User: What surface does this minibinder cover on its target, a DUF3221 domain-containing protein from Bacillaceae?

Target sequence: MKRIITFSTIFCFSLILSSCNKEPLITEEYSIMQVYIEGQIVLETENKENIGEVIKKINTESRETTHEMSLPDPIGKIVFKNNKQNLTAYLYGSGNVTVDVYIVDTGFEF

Starting binder: SAEERASLAFAQDSVESVESNIRRGSPPRIVLFRIRFALSILKNDPNPAIAEPVAELNRLRAEYEAKVAAQ

The two are predicted to dock like this:
């Protein structure tokens, strides 16, 4: 019994440590990125390096779920587009970004 | 490395994008948003090659912060 519990505990710790290599939130490749602030477009690009740097930031920075959070109104958004779909990441004055059910502390400034 | 080339390309392209916005007559607040967004992405990037474009973005930021404050 004790050995089984210890194995499960080690396995759980390994899973926690493995989550230091976070799964990316944004997994598709996108060909167009648009950034809106206060309803006004401030950036539109088809440059894959520019899009990739923004996605890398969102995928690598600290995140948590938005479950039960009271969020202010976003100040803007990033829209990623490809032939299949659009993905919207909402922007906040704090530098936080929401994607799906996650809030990410990207440190973006505007 | 590929990461260093990508961050340099982003930094250089960001300067060009800001300059293009200025040439088009974008409102100073919009120019400033573009500058700040680029700098926030490049924050803490260890690539030494981005120093020159980052310095230019910082110079432009100071200029445009003054312009926006005067509005």
């Amino acid at each position: 019994m004790k050995r089984i519990i210890t194995f499960s505990t080690i396995f759980c710790f390994s899973l926690i440590l493995s989550s230091c290599n976070k799964e990316p939130l944004i997994t598709e490749e996108y060909s167009i990125m648009q950034v809106y602030i206060e309803g006004q477009i401030v950036l539109e690009t088809e440059n894959k390096e520019n899009i990739g740097e923004v996605i890398k930031k969102i995928n690598t920075e600290s995140r948590e779920t938005t479950h039960e959070m009271s969020l202010p109104d976003p100040i803007g958004k990033i829209v990623f587009k490809n032939n299949k779909q659009n993905l919207t990441a909402y922007l906040y004055g704090s530098g936080n970004v929401t994607v799906d059910v996650y809030i990410v502390d990207t440190g973006f400034e505007f | 490395s590929a990461e260093e080339r990508a961050s340099l390309a982003f930094a250089q392209d960001s300067v060009e994008s800001v300059e293009s916005n200025i040439r088009r007559g974008s409102p100073p607040r919009i120019v400033l948003f573009r500058i700040r967004f680029a700098l926030s992405i490049l924050k803490n990037d260890p690539n030494p090659a981005i120093a020159e474009p980052v310095a230019e973005l910082n110079r432009l930021r100071a200029e445009y912060e003054a312009k926006v404050a005067a509005q």

Expert: It covers a largely hydrophobic patch formed by the target's strand residues Val35, Ile37, Val42 and Leu43, helix residue Val54, and loop residues Phe108 and Phe110. Polar and acidic groups border it. The binder's second helix lays Phe33 and Phe37 on this patch, while its first helix sets Phe10 against the target's Asn50 and Glu53. All structures and outcomes here are computed, and none is measured.

User: What does K43D do, in the loop after the binder's second helix?

Expert: Predicted binding is far weaker. The binder's Lys43 only grazes the target's Lys57 and Glu109, yet with aspartate the model finds no reliable bound arrangement. Repulsion from Glu109 is plausible, though there are no new contacts to check this against.

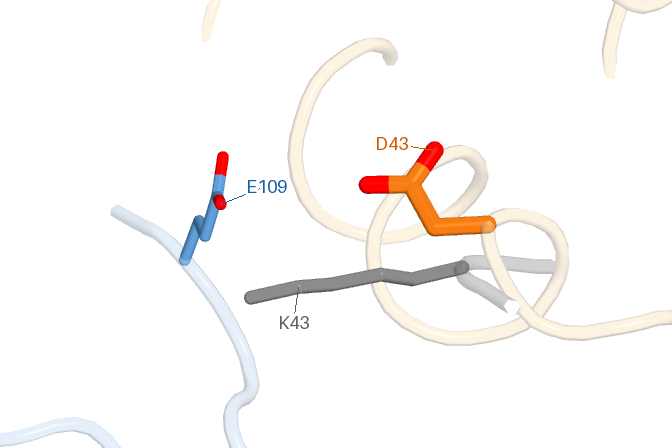
Close-up of K43D near the target's Glu109, with the old side chain in gray, the new one in orange and target residues in blue. In every panel, a dashed line is a polar contact in that particular model; the text goes by what most predictions agree on, which may be fewer bonds.

User: How does R34L, in the second helix, fare?

Expert: It ranks better and becomes the incumbent. Arginine rests against the target's Leu43, whereas leucine reaches both Val42 and Leu43. Nearby contacts shift too, with the binder's Phe37 trading the target's Phe110 for Ile78. A nonpolar side chain probably suits this greasy strand better than a charged one, which is costly to strip of water.

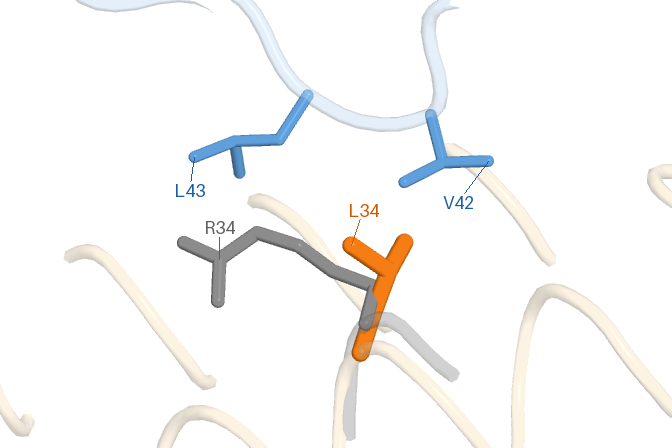
Close-up of R34L with the target's Val42 and Leu43.

User: And I30L, a turn earlier?

Expert: The predicted effect is negative, so Ile30 stays. Isoleucine contacts the target's Val42, while leucine leans toward Ile37 and Gln40, and the binder's Ser40 loses a backbone hydrogen bond to the target's Lys57. The two side chains are the same size, so shape is the likely cause.

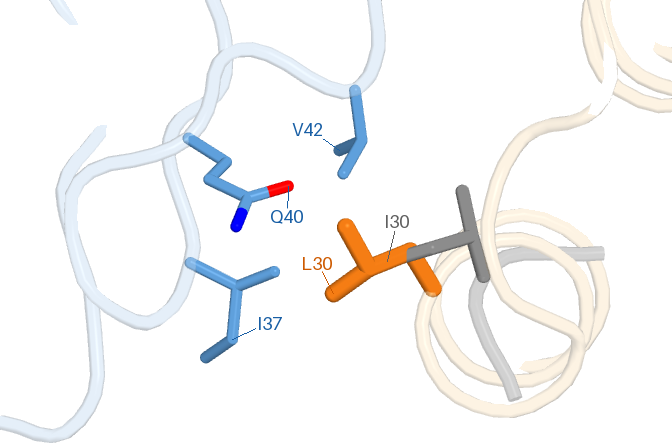
Close-up of I30L with the target's Ile37, Gln40 and Val42.

User: What comes of D13L, in the first helix?

Expert: Predicted binding is far stronger, and the change joins R34L in the incumbent. Aspartate hydrogen-bonds to the target's Asn47 and Asn50; leucine instead nestles against Leu43, Thr45 and Asn50. The binder's Phe10 also reaches the target's Val54, and its Ser17 meets Leu43, although the second helix loses some packing on Val42. Covering nonpolar surface here appears to be worth more than hydrogen bonds that water could also supply.

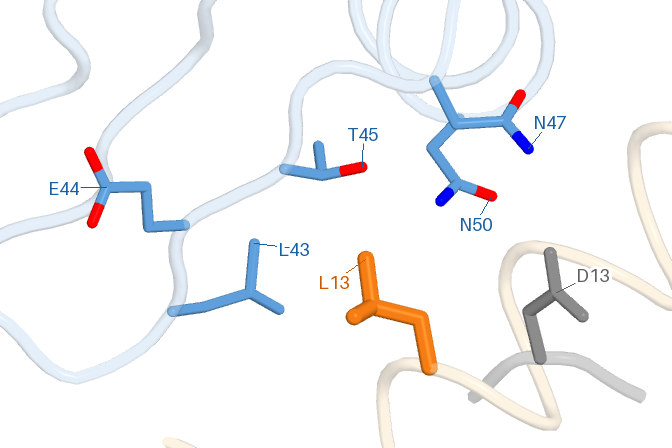
Close-up of D13L with the target's Leu43, Thr45, Asn47 and Asn50.

User: What about N44D, in the loop after the second helix?

Expert: The ranking is about the same, and the incumbent stands. Neither side chain keeps a lasting contact with the target, which may be why the added charge is tolerated.

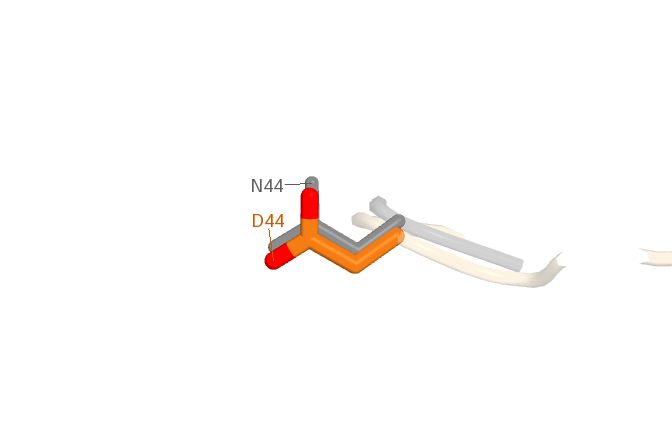
Close-up of N44D, with no target residue near enough to draw.

User: Does A2P matter?

Expert: Predicted binding is essentially unchanged, so Ala2 remains. Neither residue engages the target, and proline is usually easy to accommodate at the very start of a helix.

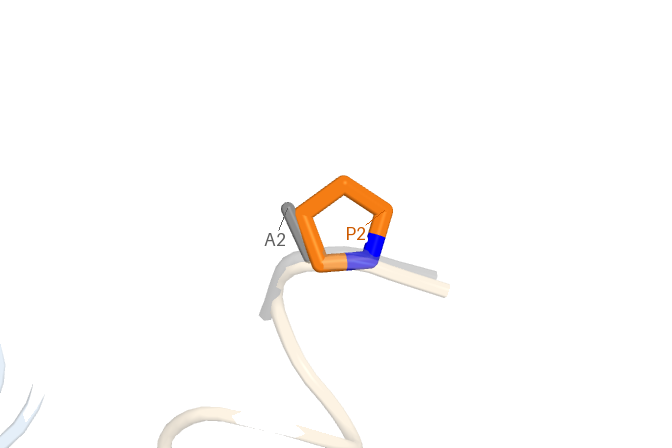
Close-up of A2P, with no target residue within drawing range.

User: The next round tries F33I. What happens?

Expert: It ranks level with the incumbent and is not kept. Isoleucine lies against the target's Ile37 and Phe110, just as phenylalanine does. This suggests that the site accepts a hydrophobic side chain without an aromatic ring.

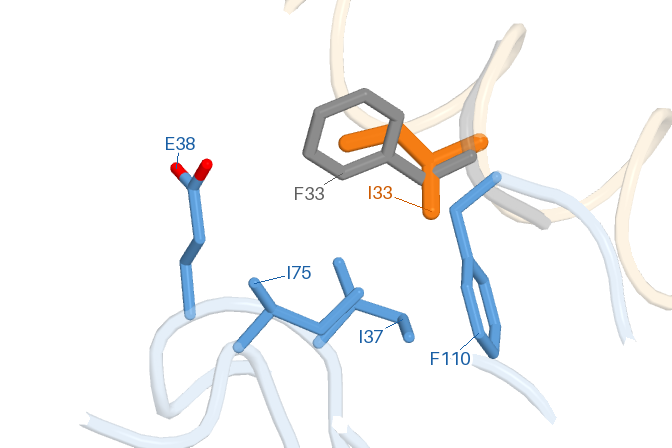
Close-up of F33I with the target's Ile37, Glu38, Ile75 and Phe110.

User: And D45S, back in the loop?

Expert: The predicted effect is neutral, and Asp45 stays. That aspartate sits near the target's like-charged Glu53, while serine makes no stable contact. The binder's Arg5 also gains a salt bridge to the target's Glu49. Both shifts look helpful, so the contacts don't explain the flat result.

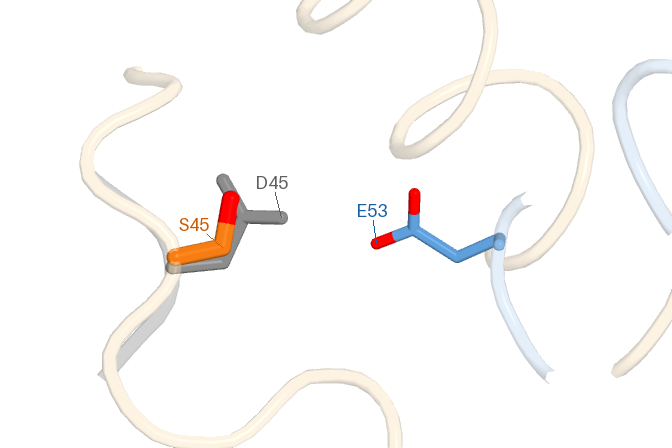
Close-up of D45S with the target's Glu53.

User: How does S7Y do, in the first helix?

Expert: It is computed to be unfavorable and is dropped. Both serine and tyrosine merely brush the target's Glu53, but the binder's Phe10 loses its packing on that residue. The large ring may disturb how the helix sits while adding little contact of its own.

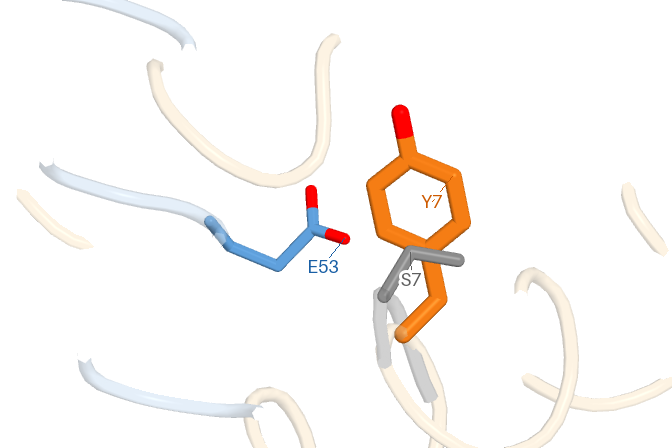
Close-up of S7Y with the target's Glu53.

User: What does E3Q do?

Expert: It leaves the ranking about where it is, so Glu3 remains. Glutamate has no persistent partner, whereas glutamine hydrogen-bonds to the target's Glu53 and Lys56 and rests against the latter. Such bonds at the rim probably gain little over bonds to water.

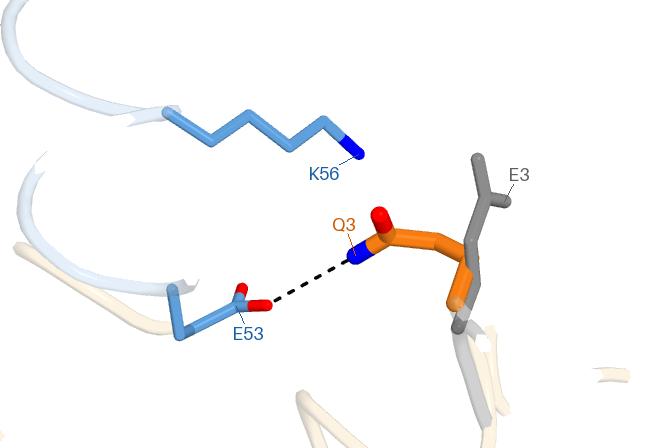
Close-up of E3Q with the target's Glu53 and Lys56.

User: And N21K, further along that helix?

Expert: This ranks far worse, and Asn21 stays. Asparagine hydrogen-bonds to the backbone of the target's Val42. Lysine still touches Val42 but bonds to Gln40 and the Ile41 backbone instead, and the binder's Ser26 and Arg24 lose their bonds to those same partners. A short, neutral amide seems to fit this strand edge, where a long, charged side chain displaces its neighbors.

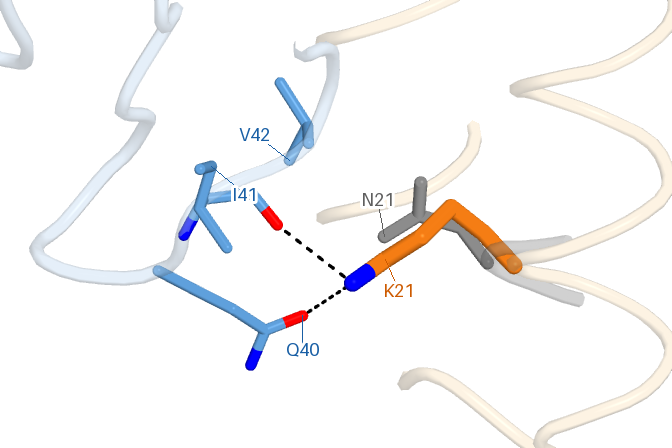
Close-up of N21K with the target's Gln40, Ile41 and Val42.

User: What is the effect of R5K?

Expert: Predicted binding holds steady, and the incumbent keeps Arg5. Arginine only skims the target's Glu49, while lysine forms a salt bridge with it. An ion pair at the edge of the interface is likely screened by water.

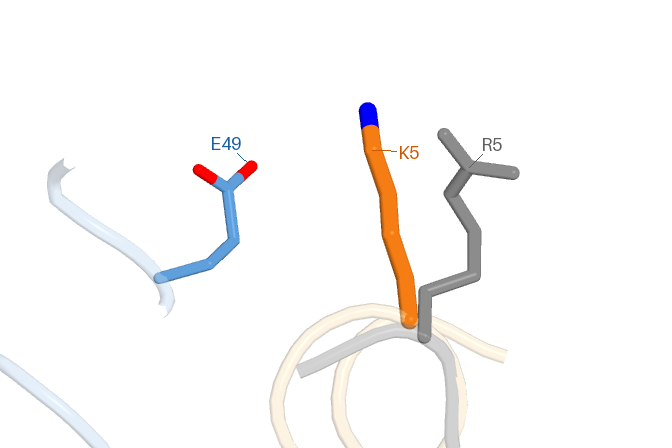
Close-up of R5K with the target's Glu49.

User: How about A38L, in the second helix?

Expert: The change is computed to be favorable and is carried forward. Alanine makes no lasting contact, and leucine just brushes the target's Leu43. The binder's Phe33 gains packing on the target's Glu38 and Ile75, while its Leu34 loses Leu43. The larger side chain may help seat the helices, but the contacts give no clear explanation.

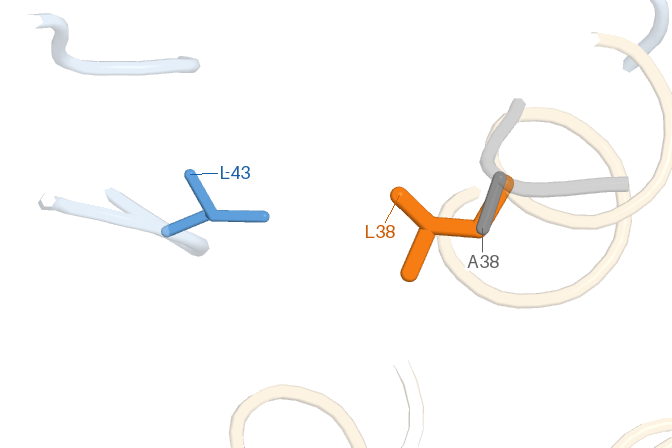
Close-up of A38L with the target's Leu43.

User: What does I30V do?

Expert: It ranks about the same, so Ile30 is retained. In this incumbent, isoleucine touches the target's Ile37, Glu38 and Gln40, and valine keeps only Ile37. Since leucine fares worse in an earlier background, the branching near the backbone that valine and isoleucine share may matter more than size.

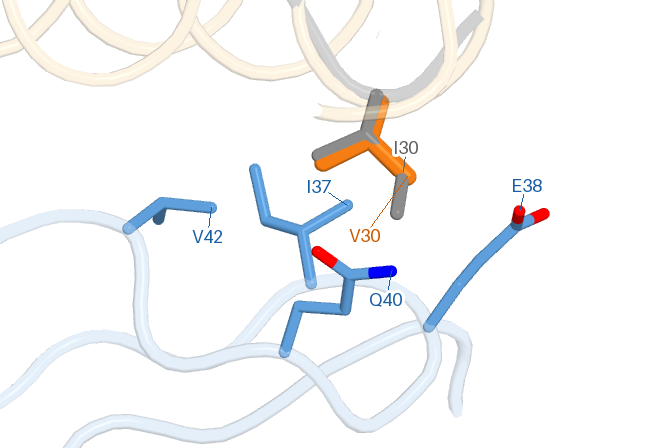
Close-up of I30V with the target's Ile37, Glu38, Gln40 and Val42.

User: And R24Q, near the end of the first helix?

Expert: The predicted effect is negligible, and Arg24 stays. Arginine hydrogen-bonds to the backbone of the target's Ile41, while glutamine only grazes Gln40 and Ile41. That bond appears dispensable on its own.

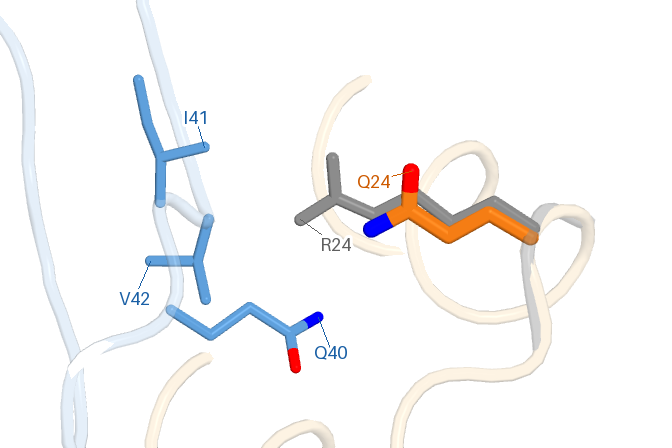
Close-up of R24Q with the target's Gln40, Ile41 and Val42.

User: How does S17F turn out?

Expert: Predicted binding is weaker, so Ser17 remains. Both residues lie against the target's Leu43, but with the ring present, the binder's Phe10 loses its backbone hydrogen bond to the target's Asn50, and its Ala6 and Phe10 both come off Glu53. The extra bulk probably pries the first helix away.

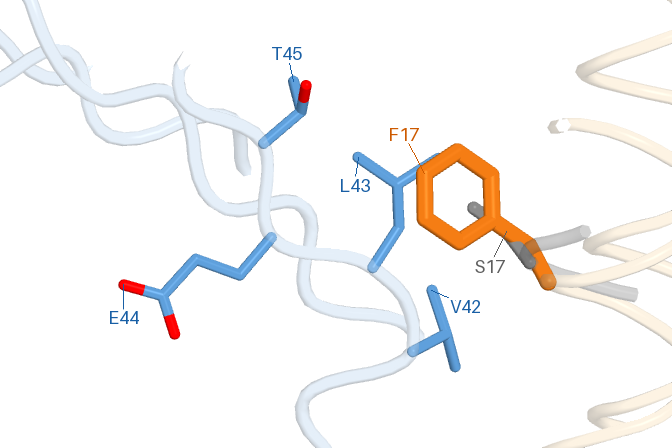
Close-up of S17F with the target's Val42, Leu43, Glu44 and Thr45.

User: What about A6S?

Expert: The ranking hardly moves, and Ala6 stays. Alanine rests on the target's Glu53; serine hydrogen-bonds to Glu53 and the Glu49 backbone. Here too, new polar bonds at the rim may do little more than replace water.

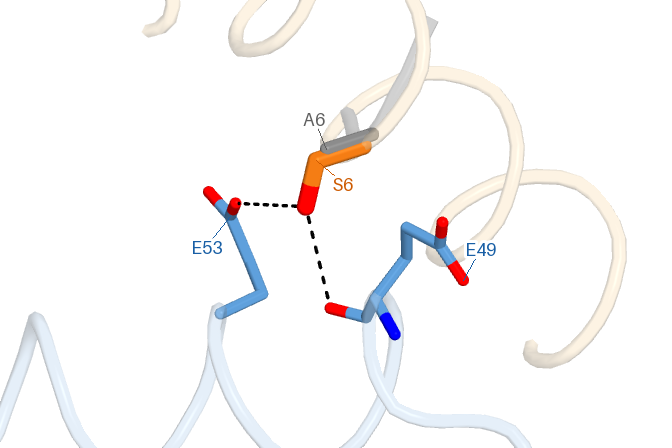
Close-up of A6S with the target's Glu49 and Glu53.

User: And R24K?

Expert: It is computed to be neutral, leaving the incumbent as it is. Lysine preserves arginine's hydrogen bond to the backbone of the target's Ile41. Together with the glutamine result, this points to a position that tolerates different polar side chains.

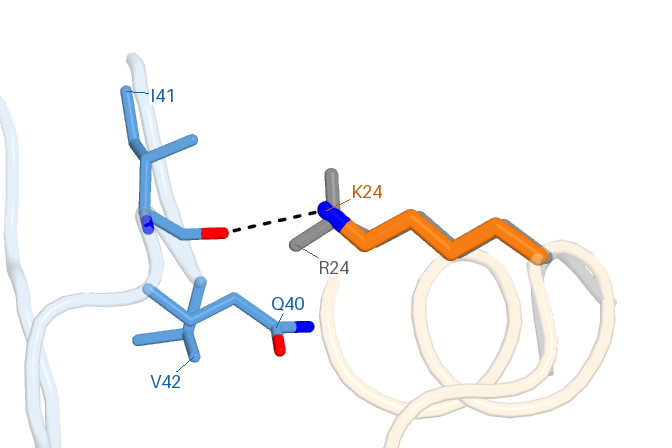
Close-up of R24K with the target's Gln40, Ile41 and Val42.

User: Which design is best overall?

Expert: The one carrying D13L+R34L+A38L. It ranks far better than the start, and its predicted interface is confident.

Final binder: SAEERASLAFAQLSVESVESNIRRGSPPRIVLFLIRFLLSILKNDPNPAIAEPVAELNRLRAEYEAKVAAQ

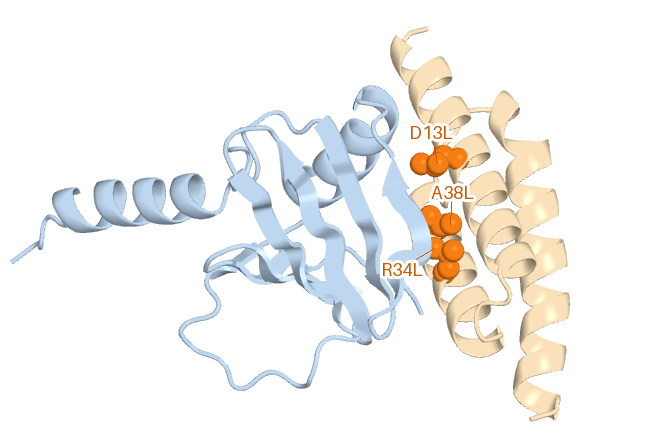
The whole final complex, with the target in pale blue, the binder in pale orange and the side chains that differ from the start as orange spheres.

User: So what does this target want from a binder?

Expert: The predictions favor nonpolar cover around the target's Val42 and Leu43. Leucine at binder position 13 brings the largest gain, with plain gains from leucine at 34 and, less explicably, at 38. On the adjoining patch near the target's Ile37, they favor isoleucine or valine at binder position 30 and phenylalanine or isoleucine at 33. The binder's Phe10 sits against the target's helix, and its Phe37 against Val35, Leu91, Phe108 and Phe110, though no round tests either.

Among polar residues, the predictions favor keeping the binder's Asn21, which bonds to the target's strand backbone, and its Lys43, which pairs with the target's Glu109 in the final model. Extra hydrogen bonds or salt bridges from binder positions 3, 5 and 6 bring no clear predicted gain, and position 24 is forgiving. The binder changes to avoid, by these predictions, are large rings in place of Ser7 or Ser17, leucine at 30 and, above all, lysine at 21 or aspartate at 43.